Side-chain replacements in an antibody Fv against a META domain-containing protein

The target is a META domain-containing protein from Alphaproteobacteria: MQEGEWKVVSLGGQNVVTGSPATLLFSEDGQVSGNASCNRLVASYTVRGSEISITPGGTTMMMCPPELMEQEQKMMGLLQAVDTYRIDESGALVLGREAGKQIIARR

The starting Fv has a heavy chain (HC) and a light chain (LC), each numbered sequentially: VH: EVQLVESGPSLVKPSQTLSLTCSVTGDSVKYNTYNWIRKFPGNKLEFMGYIMSNGYTYYKPSLKSRISITRDTSKNQYFLQLNSVTAEDTATYYCARHESKSYGEYNYAKYWGQGTSVTVSS VL: DIQMTQTTSSLSASLGDGITISCRASQDISNKVNWYQQKPDGTVKLLIYYADRLQSGVPSRFSGSGSGTDYSLTISNLEQEDIATYFCQQSDLSPLTFGGGTKLEIK

All structures and binding effects here are computed, so read them as predictions rather than measurements.

The first candidate replaces Y with F at HC position 103, L with N at LC position 93 and S with R at LC position 94, which greatly weakens predicted binding. Originally, HC Y103 in CDR-H3 rests against target M62. In CDR-L3, LC L93 covers target V42, T59 and T60, while LC S94 hydrogen-bonds to the T59 backbone. Asparagine may be too polar or arginine too large, but the candidate has no reliable pose to test either idea. The starting design remains the current lead.

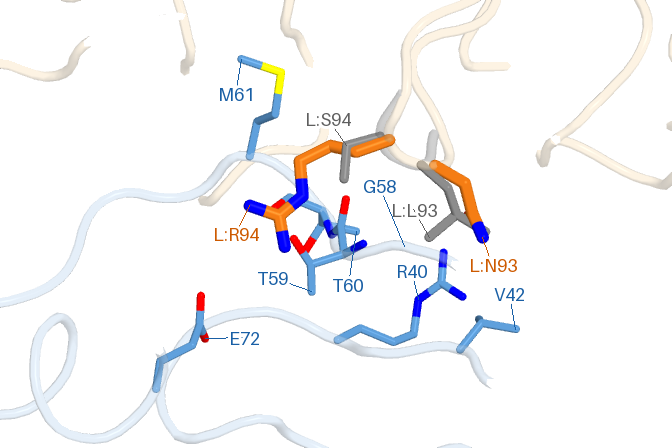
LC S94R and L93N are overlaid on the earlier pose near target V42, T59 and T60, with old side chains gray, new ones orange and target residues blue. Each close-up shows one of several predicted models, with close polar atoms joined by dashes; the description keeps to bonds found in a majority of the models.

With Y to S at HC position 56, S to E at HC position 100 and D to G at LC position 92, predicted affinity goes down. In the lead, HC Y56 in CDR-H2 lies against the target's helical M69 and Q73, HC S100 hydrogen-bonds to the target M61 backbone, and LC D92 forms a salt bridge with target R40. The new pose is uncertain, although glycine cannot keep that bridge.

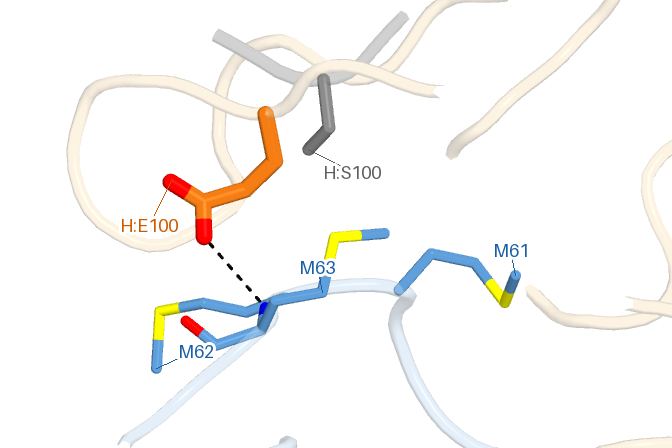
HC S100E is shown beside target M61, M62 and M63.

The model says that Y to H at HC position 56 with L to Y at LC position 93 weakens the interface sharply. Neither new ring can be placed with confidence. Histidine may cover the target helix less well, or tyrosine may crowd target T59 and T60.

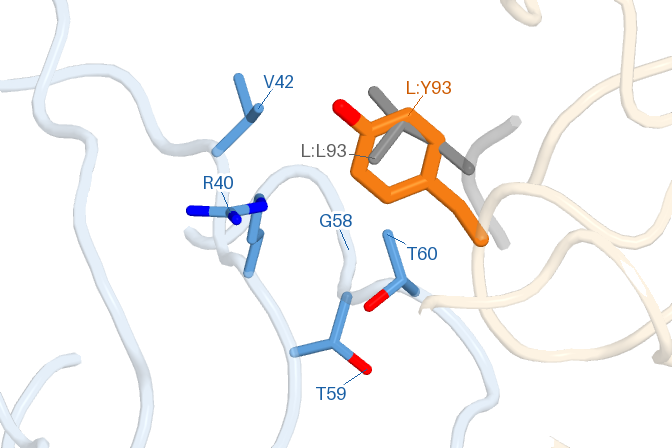
LC L93Y is shown with target V42, T59 and T60.

With Y to R at HC position 56 and Y to I at HC position 103, the binder is expected to bind far less avidly. Both replacements remove aromatic rings, from beside target M69 and M62 respectively. Lost packing is plausible, though no dependable pose emerges.

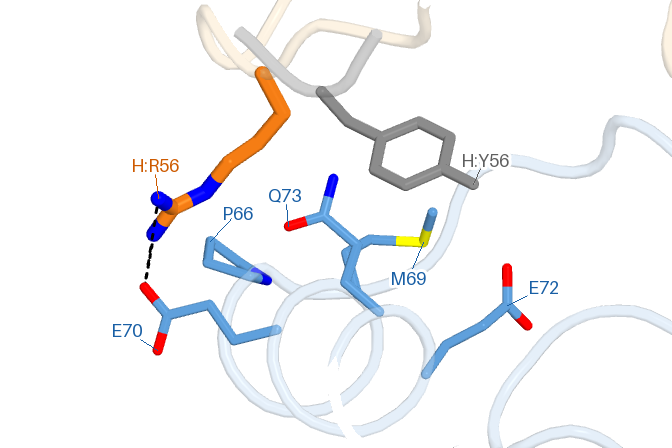
HC Y56R appears near target M69, E70 and Q73.

The next candidate combines D to N at LC position 92, P to G at 95 and L to W at 96, which hurts computed binding badly. It removes the charge paired with target R40, a proline that may brace CDR-L3 without steadily touching the target, and the leucine against target M61. With the pose unresolved, their shares are unknown.

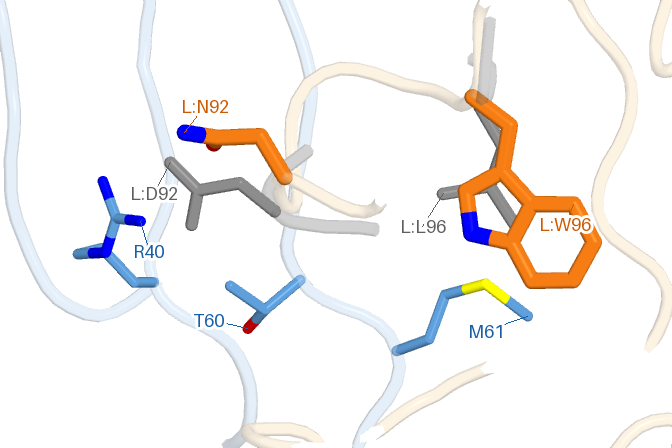
LC D92N and L96W are overlaid on the earlier pose near target R40, T60 and M61.

A lone replacement, M to A at HC position 52, weakens predicted binding. This CDR-H2 methionine nestles against target M63 and M69. Alanine is probably too short to fill that space, although its placement is uncertain.

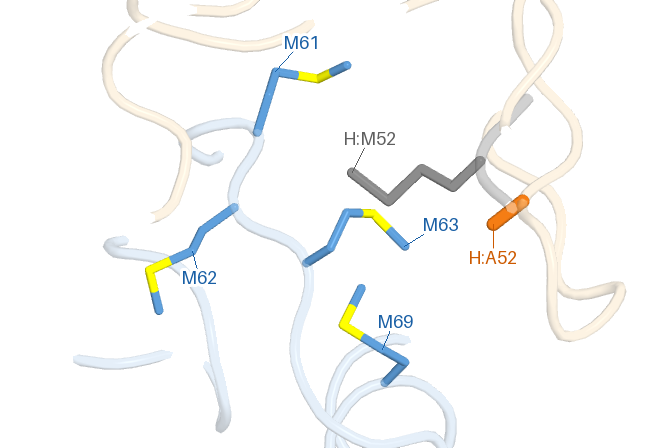
HC M52A is shown with target M63 and M69.

For N to G at HC position 32 with S to T at LC position 94, predicted affinity rises, and this candidate becomes the current lead. LC T94 keeps serine's hydrogen bonds to the target T59 backbone and adds packing against target M61, as suits a side chain with both a hydroxyl and a methyl group. HC position 32, in CDR-H1, makes no steady contact before or after, but an indirect contribution cannot be excluded.

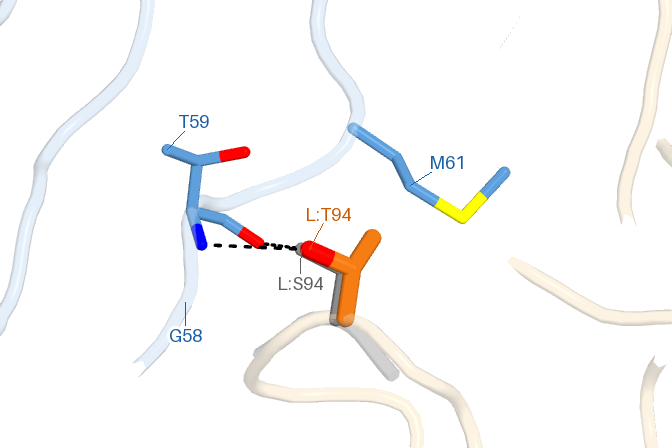
LC S94T appears beside target G58, T59 and M61.

According to the model, S to H at HC position 100 strengthens the interface. In the current lead, this CDR-H3 serine only grazes target M61. Histidine hydrogen-bonds to the M61 backbone and leans on target M63, so its polar ring seems to serve both purposes. HC Y103 also gains a backbone hydrogen bond with target M63, and LC L93 settles against target T60. The replacement is carried forward.

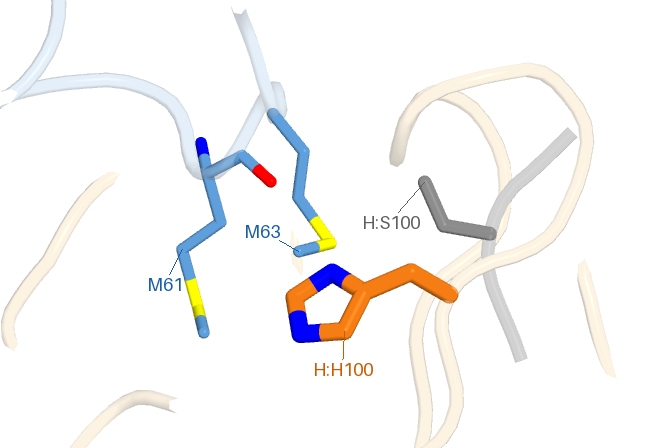
HC S100H is shown with target M61 and M63.

With Y to W at HC position 50 and T to K at LC position 94, the binder is predicted to hold the target much less tightly. HC Y50 in CDR-H2 and LC T94 both press on target M61. Larger residues may not fit around it, and lysine lacks threonine's hydroxyl, but no trustworthy pose confirms this.

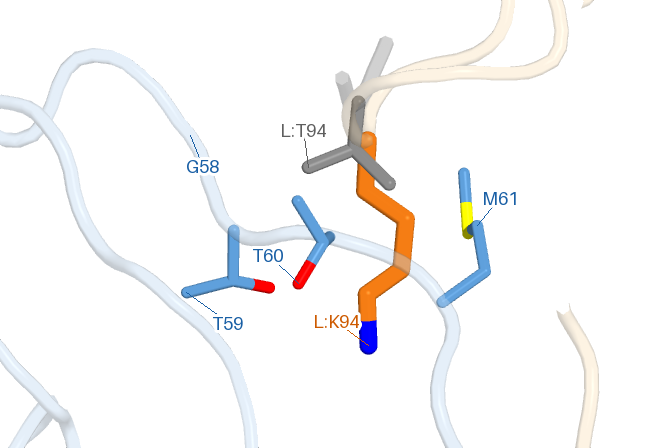
LC T94K appears near target T59, T60 and M61.

Next come H to A at HC position 98 and P to L at LC position 95, which severely hurt modelled binding. In the lead, these CDR3 residues merely brush target M61 and G57 respectively, and the candidate's pose is uncertain. Contacts do not explain so large a loss, which may involve loop shape.

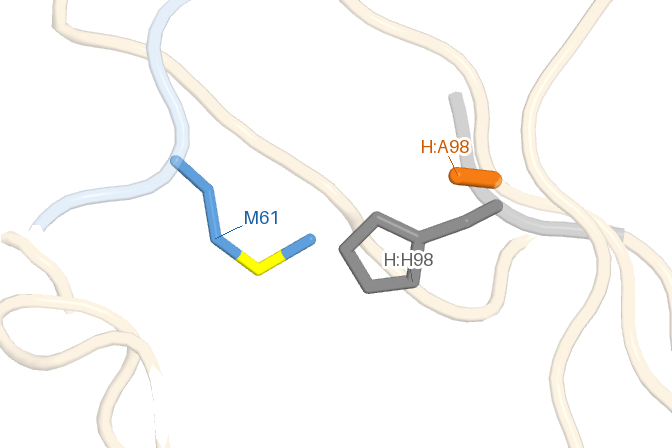
HC H98A is overlaid on the earlier pose beside target M61.

Combining G to T at HC position 104, E to R at HC position 105 and T to Y at LC position 94 greatly weakens predicted binding. The original CDR-H3 residues only skim the target around M62, whereas LC T94 is closely engaged with target T59 and M61. Crowding by tyrosine is a reasonable suspicion, but it is not isolated and no clear pose results.

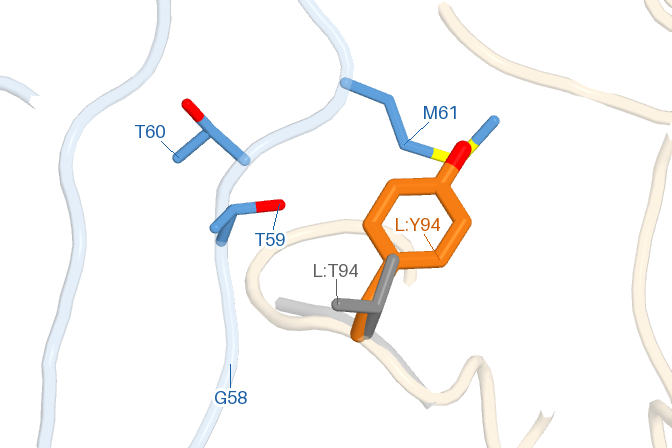
LC T94Y is overlaid on the earlier pose near target T59 and M61.

Predicted affinity falls with H to W at HC position 100, S to D at 102 and G to D at 104. Tryptophan keeps the hydrogen bond to the target M61 backbone but lies against M61 instead of M63. The aspartates, like their predecessors, make little contact. Although HC N54 now meets target M63, HC Y103 loses its backbone bond there and HC N107 leaves target M61, suggesting a poorer fit for CDR-H3.

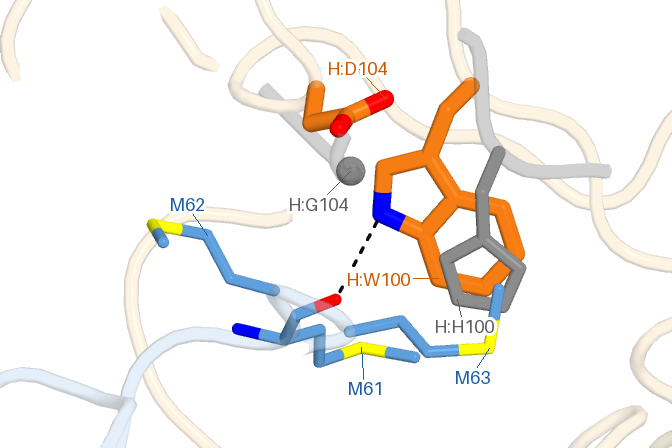
HC H100W and G104D are shown with target M61, M62 and M63.

The model says that M to K at HC position 52 leaves the interface about as strong, and the lead keeps methionine. Packing against target M63 and M69 gives way to a glancing contact with M69, so contacts alone do not explain the tolerance. Lysine's long chain may supply bulk that alanine, tried in an earlier lead, lacks.

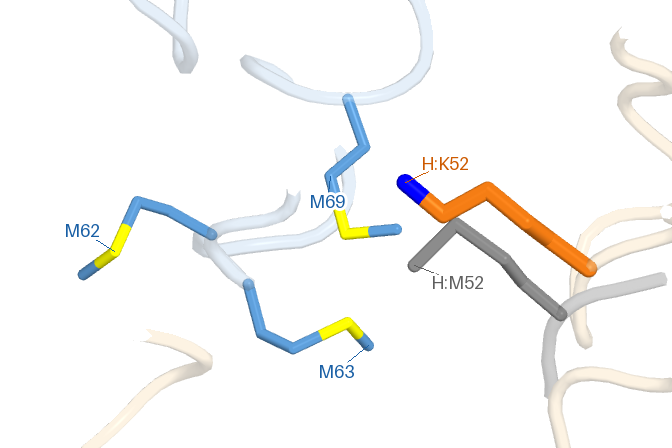
HC M52K appears near target M62, M63 and M69.

With S to F at HC position 53, N to K at 54 and S to K at 102, the binder is expected to bind more avidly, and all three enter the current lead. Faint CDR-H2 contacts become substantial ones: HC F53 lies against target P66 and M69, and HC K54 forms a salt bridge with target E70. A ring and a positive charge plausibly complement this partly nonpolar, partly acidic helix. HC K102, like the serine, hardly reaches target M62, though no replacement can be credited separately.

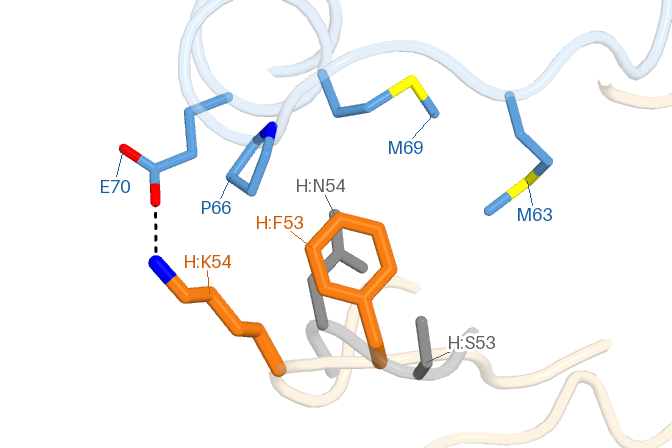
HC S53F and N54K are shown with target P66, M69 and E70.

Evaluating Y to L at HC position 103 shows little predicted help or harm, and tyrosine stays. Both residues hydrogen-bond through their backbone to that of target M63, which probably explains why the ring is dispensable here.

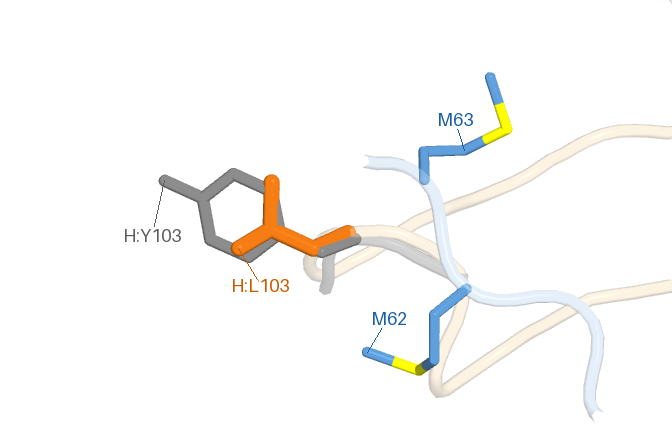
HC Y103L appears beside target M62 and M63.

Together, Y to L at HC position 50, Y to K at 56 and T to V at 57 weaken predicted binding. The tyrosines' packing, HC Y50 on target M61 and HC Y56 on target E70 and Q73, dwindles to marginal contacts, and valine loses threonine's light touch on Q73. CDR-H2 seems to loosen more widely, since HC M52, F53 and K54 lose their interactions with target M63, M69 and E70 respectively.

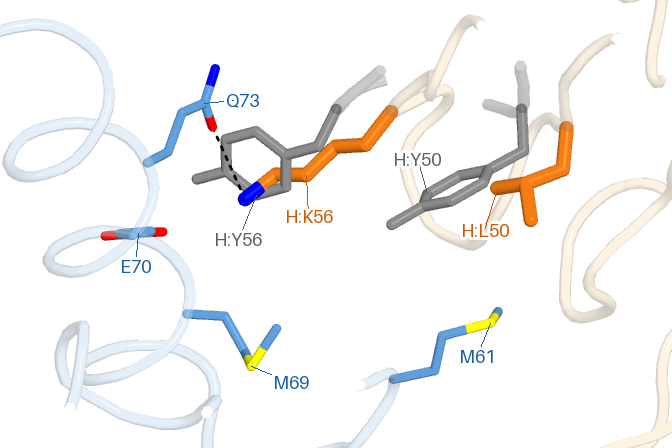
HC Y56K and Y50L are shown with target M61, M69, E70 and Q73.

For D to S at LC position 52, predicted affinity stays about the same, and the lead is unchanged. Neither residue at this CDR-L2 position makes steady contact with the target.

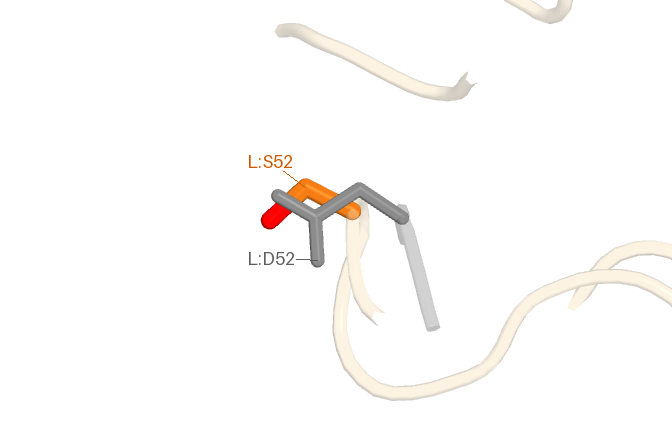
LC D52S is shown with no target residue close enough to draw.

The best design overall carries HC N32G, S53F, N54K, S100H and S102K with LC S94T, and is predicted to bind far better than the start: VH: EVQLVESGPSLVKPSQTLSLTCSVTGDSVKYGTYNWIRKFPGNKLEFMGYIMFKGYTYYKPSLKSRISITRDTSKNQYFLQLNSVTAEDTATYYCARHEHKKYGEYNYAKYWGQGTSVTVSS VL: DIQMTQTTSSLSASLGDGITISCRASQDISNKVNWYQQKPDGTVKLLIYYADRLQSGVPSRFSGSGSGTDYSLTISNLEQEDIATYFCQQSDLTPLTFGGGTKLEIK

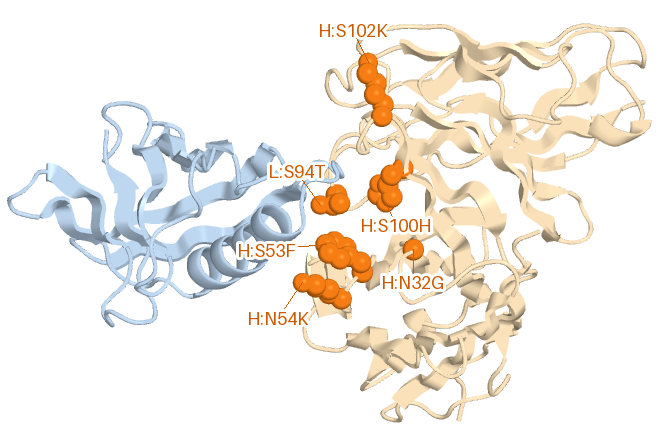
The final complex has the target in pale blue and the binder in pale orange, with side chains that differ from the start as orange spheres.

The predictions favor a binder that surrounds the target's methionine-rich loop while hydrogen-bonding to its backbone. Target M61 is met by aromatic HC Y50, HC N107, LC T94 and nonpolar LC L96, and target M62 by HC E105. Target M63 is met by histidine at HC 100, a long side chain at HC 52 and the backbone of HC 103, where leucine also serves. Near target T59, the favored residues are leucine at LC 93 and a small hydroxyl-bearing side chain at LC 94, with acidic LC 92 facing target R40. Along the target helix, they are aromatics at HC 53 and 56 and a positive charge at HC 54.

The predictions disfavor alanine at HC 52. Less certainly, because these replacements come in combinations, they also argue against bulky residues at LC 94, added aspartates in CDR-H3, and giving up HC Y50, Y56 or H98, or LC D92, L93 or P95.